The binder, a nanobody, covers a patch of NADH-cytochrome b5 reductase 1 made largely of loops, where two tyrosines lie beside a methionine and a helix contributes a leucine. All structures and binding effects here are computed predictions, however plausible, and none has been measured.

Target: MVKEIGMIAGGTGITPMLQIVRAIVRNPNDKTKVTLLFGNMTEGDILLREELDQLAEKHPQQFKVYHVLNYPPKEWTQGTGYINKDILEQWLPKPSCDTQILICGPPLMLKAITAATVELGYEKPRSVSKLTDQVFKF

Starting nanobody: QVQLQESGGGLVQAGGSLRLSCAASGSTSSIIEWGWYRQAPGKEREFVAAILNDGRTYYADSVKGRFTISRDNAKNTVYLQMNSLKPEDTAVYYCAVTLLDDYPRRYWGQGTQVTVSS

Structure prediction before any mutation:
């Protein structure tokens, strides 16, 4: 039973992540905490932004979302660039047996994030993930 | 390692045009993004334009419709066509590339001055 989930999504990879977040926050017996890092090119590319931000607002002790944009608008206050090792270290739950990491997005993002999680001390994922893996790639 | 060489900067009258070039040399096969950034005195470096491996382009709002980014893969060169230049476009323009081996890494050129006089 994991206590914390870190999610890294890019583009349409948000879809399975939002389904999991909904399932967690709708169950009052589920105390799992979730942090989502969502990477997109521009602000207009952020799929499902209104629902994600509303879920985080309504469940601030259980769900946090951090948007990372390559080409943000001028007064952007969240992440800039590609999701990298520094952002992962700052936002993801620390490696432990109570922590799981979920990754879903474009192949180049999967490669970069997987390498960074290994350097940060998470378990090296299998080439095809199993549900019990600490780092699960969709 | 990638080295970047910008060219094409200079002094131009308002309303005029310039074309900047940036040639990349070294290990260029890992480049996933080419970009142009600019920095005016006393201001932070700001995004101008980018072109990705798949051909998608992005522009800052302040330059949309006036500037066009393009590239020549055979020459490993990216271009910035700047039309309808304004004094507010005055800045040092930097070429940048992003390489993705294990991690995204940004490499910068030394910059080329663009001065737009009224």
């Amino acid at each position: 039973m994991v206590k914390e989930i870190g999610m890294i999504a890019g583009g349409t990879g948000i879809t399975p992540m939002l389904q999991i977040v909904r399932a967690i926050v709708r169950n009052p017996n589920d105390k799992t905490k979730v942090t989502l890092l969502f990477g997109n090119m521009t602000e207009g590319d952020i799929l499902l932004r209104e629902e994600l931000d509303q879920l985080a607002e309504k469940h601030p002790q259980q769900f946090k979302v951090y948007h990372v944009l390559n080409y943000p608008p001028k007064e952007w206050t969240q992440g800039t660039g590609y999701i990298n090792k520094d952002i992962l270290e700052q936002w993801l739950p620390k490696p432990s047996c109570d922590t799981q990491i979920l990754i879903c997005g474009p192949p180049l993002m999967l490669k970069a994030i997987t390498a960074a999680t290994v350097e940060l001390g998470y378990e090296k994922p299998r080439s095809v993930s199993k549900l019990t893996d600490q780092v699960f790639k969709f | 390692q990638v080295q970047l060489q910008e060219s094409g900067g200079g002094l131009v009258q308002a309303g005029g045009s310039l074309r900047l070039s940036c040639a990349a040399s070294g290990s260029t096969s890992s480049i996933i993004e080419w970009g142009w950034y600019r920095q005016a005195p006393g201001k932070e470096r700001e995004f101008v334009a980018a072109i990705l491996n798949d051909g998608r382009t992005y522009y800052a709002d302040s330059v949309k419709g006036r500037f066009t980014i393009s590239r020549d893969n055979a020459k490993n060169t990216v271009y910035l066509q700047m039309n309808s230049l304004k004094p507010e476009d005055t800045a040092v323009y930097y070429c940048a590339v992003t390489l993705l081996d294990d991690y995204p890494r940004r490499y910068w050129g030394q910059g080329t001055q663009v001065t737009v006089s009224s």

Numbering is sequential along each chain rather than by an antibody scheme. Initially, the binder's Glu33, Phe47, Ala50 and Tyr58 gather around target Tyr71, while its Ile32, Thr98 and Pro104 meet target Tyr82. Each variant edits the best binder so far, called the parent, and is compared with it.

## Variant 1

Problem: What does D102N+Y103F do in CDR3?

Solution: Predicted affinity is essentially unchanged, so the parent stays. Tyr103 only grazes target Glu119, whereas Phe103 rests against Ala115, Ala116 and Glu119. Residue 102 remains peripheral. The extra packing brings no evident net gain.

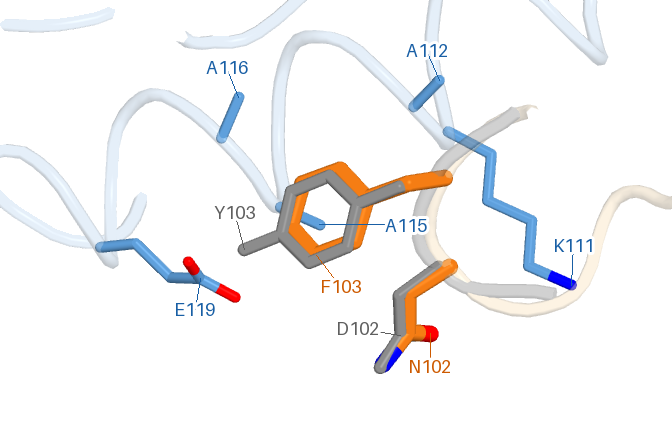
D102N+Y103F near target Lys111, Ala112, Ala115, Ala116 and Glu119, with old side chains gray, new ones orange and target residues blue. Only one of the repeated predictions is pictured each time, with dashes for its possible hydrogen bonds; the description keeps to bonds found in a majority of the models.

## Variant 2

Problem: How does D101E+R105Y fare in the same loop?

Solution: It is less likely to bind, by the model, and is dropped. Asp101 brushes target Lys111 in the parent, and Arg105 has no stable partner. The variant cannot be placed reliably, so contacts offer no explanation.

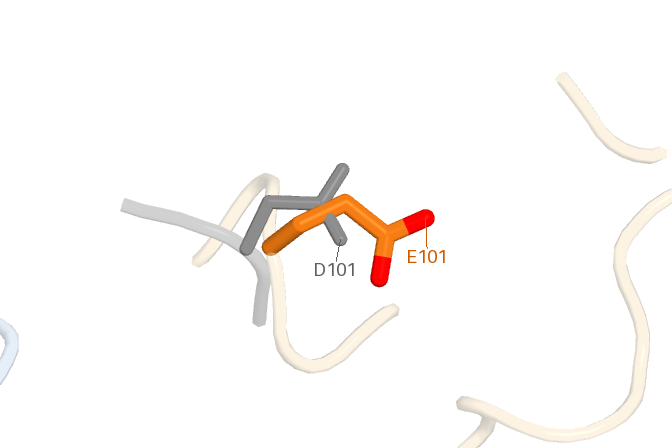
D101E on the parent's pose, with no target residue close enough to draw.

## Variant 3

Problem: What follows from L100K+Y103H in CDR3?

Solution: Predicted affinity is far lower, with no dependable pose, and the parent stands. Leu100 lies against target Leu108, a greasy surface that probably suits lysine's charge poorly. Tyr103 makes little contact, though histidine may also contribute.

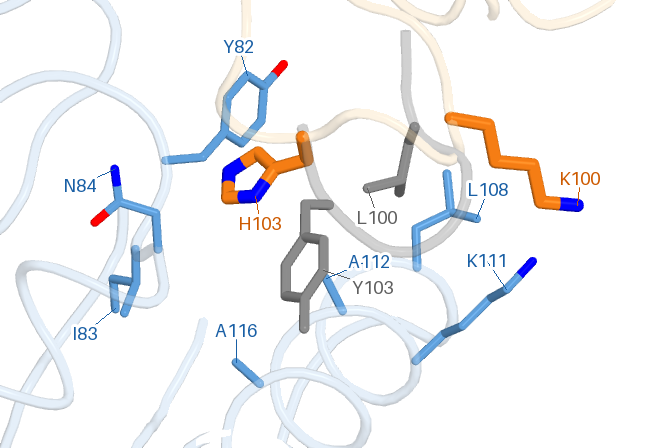
L100K+Y103H on the parent's pose, near target Tyr82, Leu108, Lys111 and Ala112.

## Variant 4

Problem: What happens with E33I+P104M, spanning CDR1 and CDR3?

Solution: The modelled interface deteriorates sharply, leaving the pose uncertain and the parent in place. Isoleucine cannot make Glu33's hydrogen bond to target Tyr71, and methionine replaces the rigid proline ring lying against target Tyr82. Either could matter.

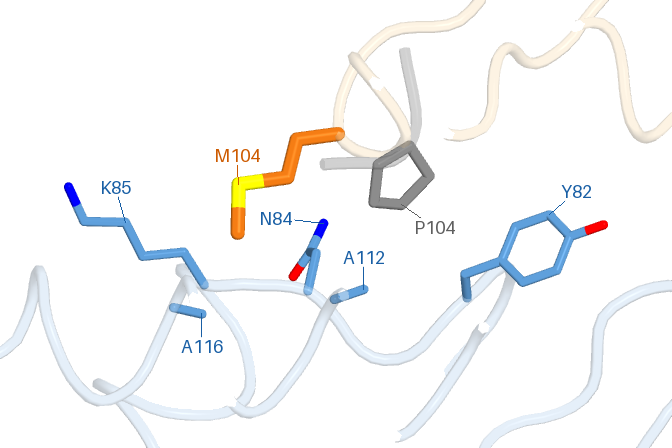
P104M on the parent's pose, near target Tyr82, Asn84 and Lys85.

## Variant 5

Problem: And E33I+P104V?

Solution: This too is far less likely to bind, by the model, and is discarded without a reliable pose. A smaller residue at 104 is no remedy, but both variants remove the acid and the proline, so the causes remain entangled.

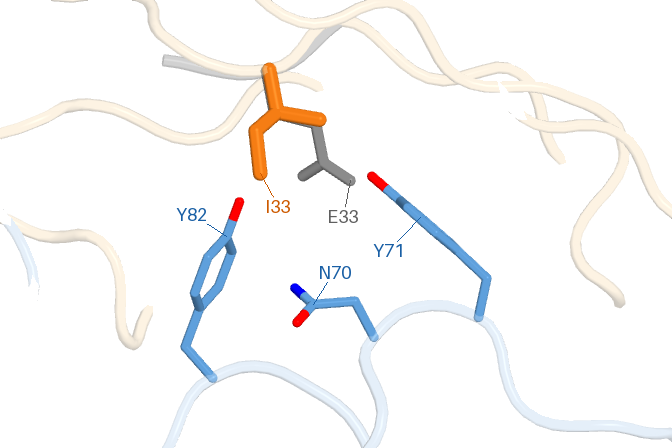
E33I on the parent's pose, near target Asn70, Tyr71 and Tyr82.

## Variant 6

Problem: What is the effect of E33D+R105Y?

Solution: Predicted affinity is far higher, and this becomes the parent. Where Glu33 hydrogen-bonds only to target Tyr71, the shorter Asp33 bonds to both Tyr71 and Tyr82. Tyr105 meets target Asn84, where arginine had no partner. The pose shifts, bringing binder Tyr103 onto target Tyr82 and Leu108 while binder Ile32 leaves Tyr82. Neither edit can be credited alone.

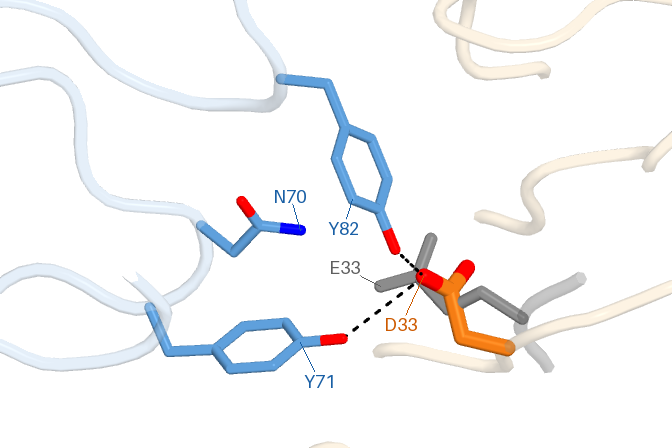
E33D with target Asn70, Tyr71 and Tyr82.

## Variant 7

Problem: How does CDR3 respond to Y103D+P104K?

Solution: The modelled interface deteriorates greatly, and the parent is kept. Tyr103 covers target Tyr82, Leu108, Met109 and Ala112; aspartate gives this up and sits near the like-charged Glu119. Lys104 loses proline's contacts with target Tyr82 and Asn84. Lost packing and repulsion probably combine.

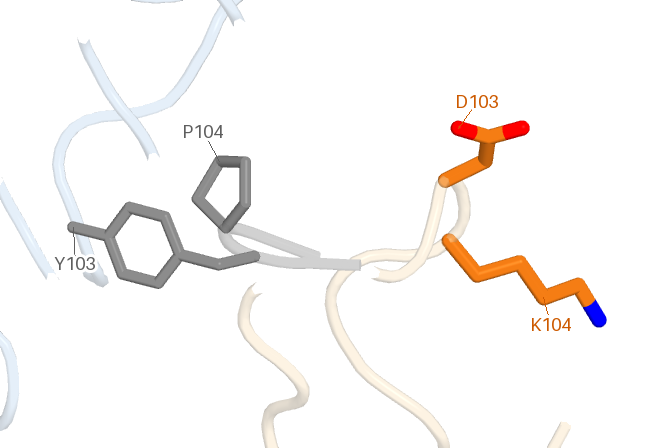
Y103D+P104K, with the parent laid onto the new pose and no target residue close enough to draw.

## Variant 8

Problem: What comes of T98V+P104G in CDR3?

Solution: Predicted affinity is about level, so neither edit is retained. Valine touches target Tyr82 as threonine does. Glycine loses proline's packing but forms a backbone hydrogen bond to target Asn84, and binder Tyr105 bonds to the backbone of target Asp86. These changes may offset one another.

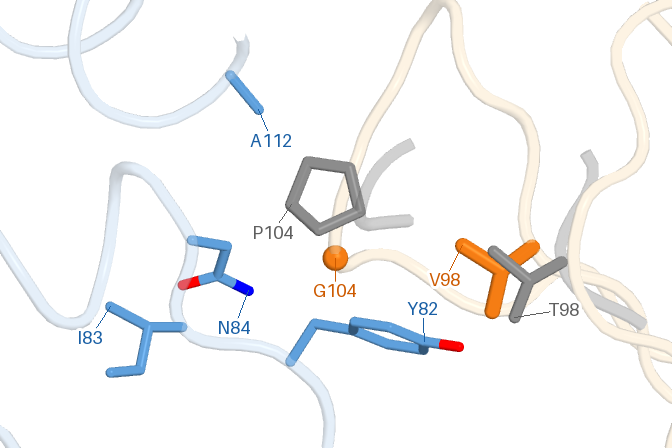
T98V+P104G with target Tyr82, Ile83, Asn84 and Ala112.

## Variant 9

Problem: What does D102N do alone?

Solution: The variant is more likely to bind, by the model, and becomes the parent. Neither side chain has a lasting target contact. Elsewhere, binder Leu52 gains target Met41, and Asp33 loses its bond to target Tyr71. These contacts do not explain the gain.

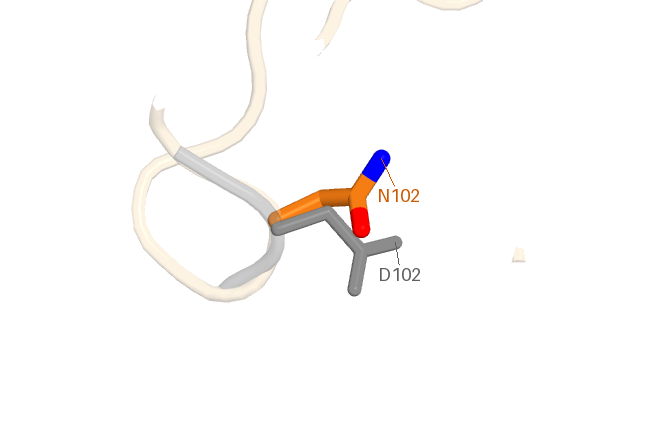
D102N, with no target residue close enough to draw.

## Variant 10

Problem: What results from Y103S+Y105R?

Solution: Predicted affinity is lower, and both edits are dropped. Serine is presumably too small to cover Tyr103's hydrophobic patch, and arginine loses Tyr105's contact with target Asn84. Neither finds another steady partner.

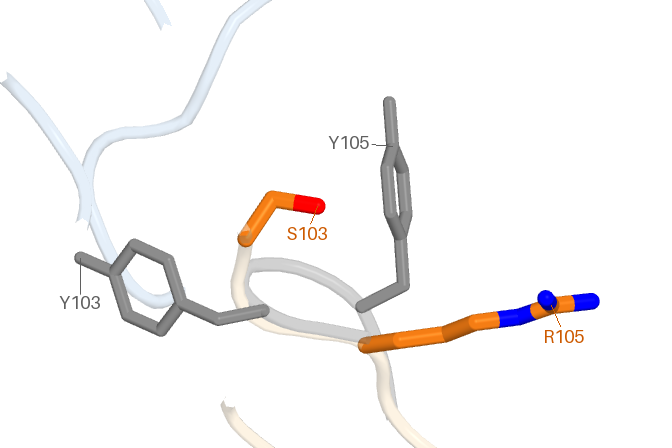
Y103S+Y105R, with the parent laid onto the new pose and no target residue close enough to draw.

## Variant 11

Problem: How does D33V+Y103F compare?

Solution: The modelled interface deteriorates severely, with no trustworthy pose, so the parent remains. Valine cannot make Asp33's hydrogen bond to target Tyr82, while phenylalanine keeps the ring at 103 but lacks its hydroxyl. This pair cannot separate the two effects.

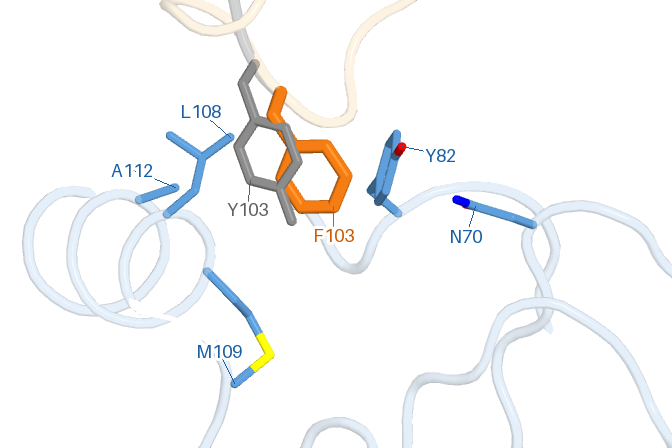
Y103F on the parent's pose, near target Tyr82, Leu108, Met109 and Ala112.

## Variant 12

Problem: What about D33V alone?

Solution: Predicted affinity is again far lower, the pose is unresolved, and the edit is rejected. Replacing the aspartate is enough by itself, probably because target Tyr82's hydroxyl loses its hydrogen-bond acceptor.

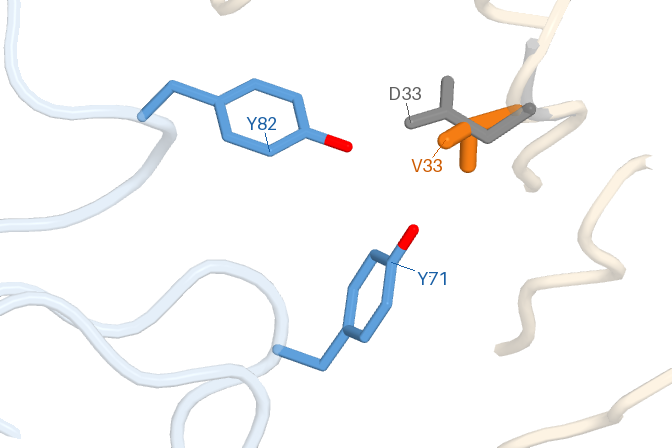
D33V on the parent's pose, near target Tyr71 and Tyr82.

## Variant 13

Problem: What does D33F do beside the target's two tyrosines?

Solution: It is far less likely to bind, by the model, and has no convincing pose, so Asp33 stays. Small and large hydrophobic residues both fare badly, suggesting a need for polar bonding.

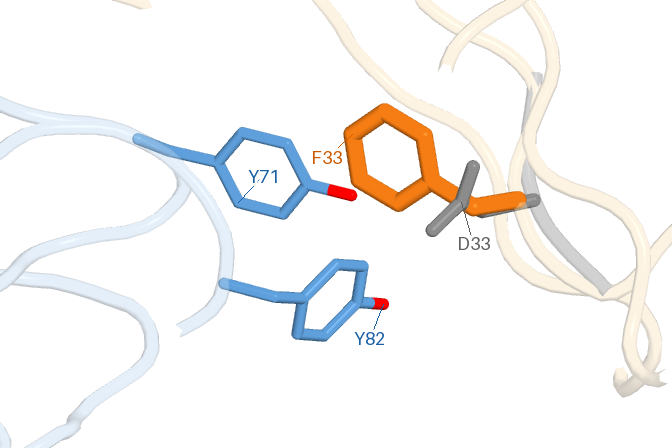
D33F on the parent's pose, near target Tyr71 and Tyr82.

## Variant 14

Problem: What is the effect of Y105F?

Solution: Predicted affinity is lower, so tyrosine is retained. Phenylalanine loses the contact with target Asn84. Only the hydroxyl differs, so it probably helps seat the ring at this polar edge.

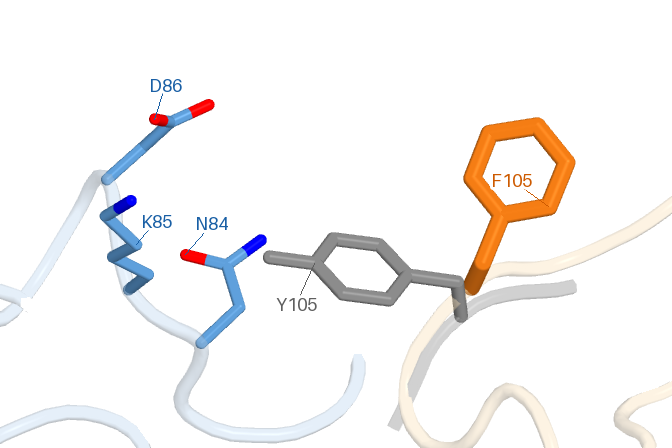
Y105F with target Asn84, Lys85 and Asp86.

## Variant 15

Problem: How does P104T+Y105F fare?

Solution: The modelled interface deteriorates markedly, and the parent holds. Pro104 fits against target Tyr82, Ile83 and Asn84, whereas threonine merely skims Asn84 and Asp86. Phe105 again lacks a partner, and binder Tyr103 slips off target Leu108 and Met109. The drop exceeds that of Y105F alone, suggesting that proline helps position the loop.

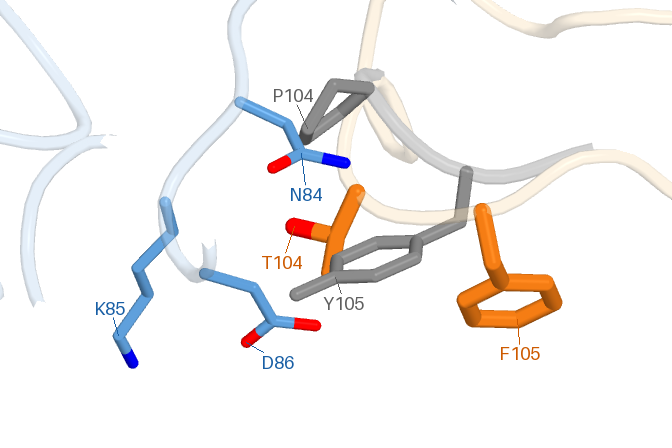
P104T+Y105F near target Asn84, Lys85 and Asp86, with the parent laid onto the new pose.

## Variant 16

Problem: What follows from Y103F+P104R?

Solution: Predicted affinity is far lower, and the pair is set aside. Phe103 keeps target Tyr82 and Ala112 but loses Leu108 and Met109, and Arg104 keeps only Asn84 of proline's partners. The thinner packing may explain the drop, though neither edit is isolated.

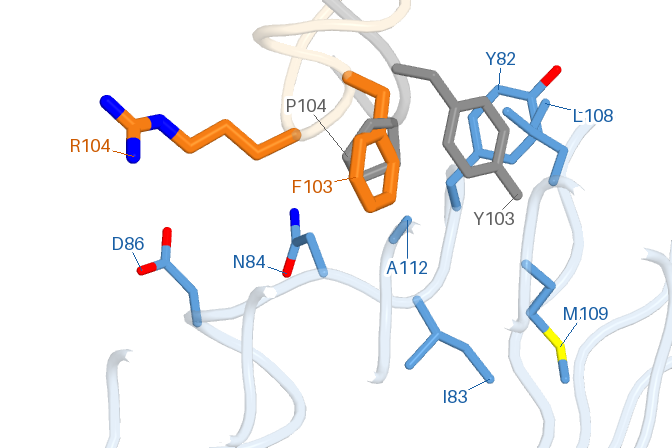
Y103F+P104R with target Tyr82, Asn84, Leu108, Met109 and Ala112.

## Variant 17

Problem: What does N53D+T98V do across CDR2 and CDR3?

Solution: The modelled interface improves, and both edits are kept. Residue 53 has no steady contact before or after. Val98 offers target Tyr82 a less polar surface than threonine, and binder Asp33 regains its bond to target Tyr71, although binder Leu52 loses its packing. Which edit helps is unresolved.

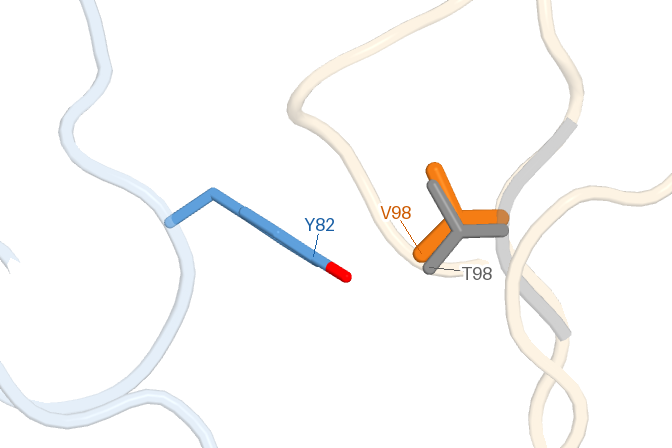
T98V with target Tyr82.

## What the target asks for

The best design is variant 17, carrying E33D+N53D+T98V+D102N+R105Y. It has a confidently modelled interface and far higher predicted affinity than the start.

Final nanobody: QVQLQESGGGLVQAGGSLRLSCAASGSTSSIIDWGWYRQAPGKEREFVAAILDDGRTYYADSVKGRFTISRDNAKNTVYLQMNSLKPEDTAVYYCAVVLLDNYPYRYWGQGTQVTVSS

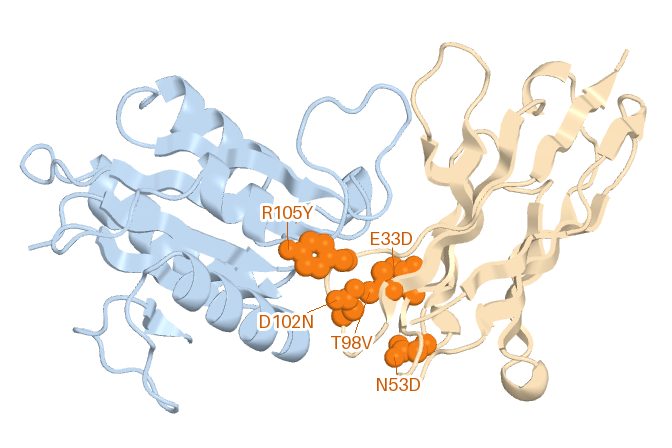
The final complex, with the target pale blue, the binder pale orange and side chains that differ from the start as orange spheres.

The predictions favor a binder organized around target Tyr71 and Tyr82, with a short acid at position 33 hydrogen-bonding to both. Binder Phe47, Ala50 and Tyr58 surround Tyr71, while Val98, Pro104 and Arg106 lie against Tyr82. The target's helical patch appears to suit a hydrophobic residue at 100 and a tyrosine at 103, and target Asn84 suits a tyrosine at 105. Asparagine is favored over aspartate at 102, for reasons the contacts leave open.

The predictions argue against hydrophobic residues at 33 and phenylalanine at 105. On the weaker evidence of paired edits, they also disfavor a charge at 100, small or charged residues at 103, and replacing Pro104, where only glycine, alongside T98V, is tolerated.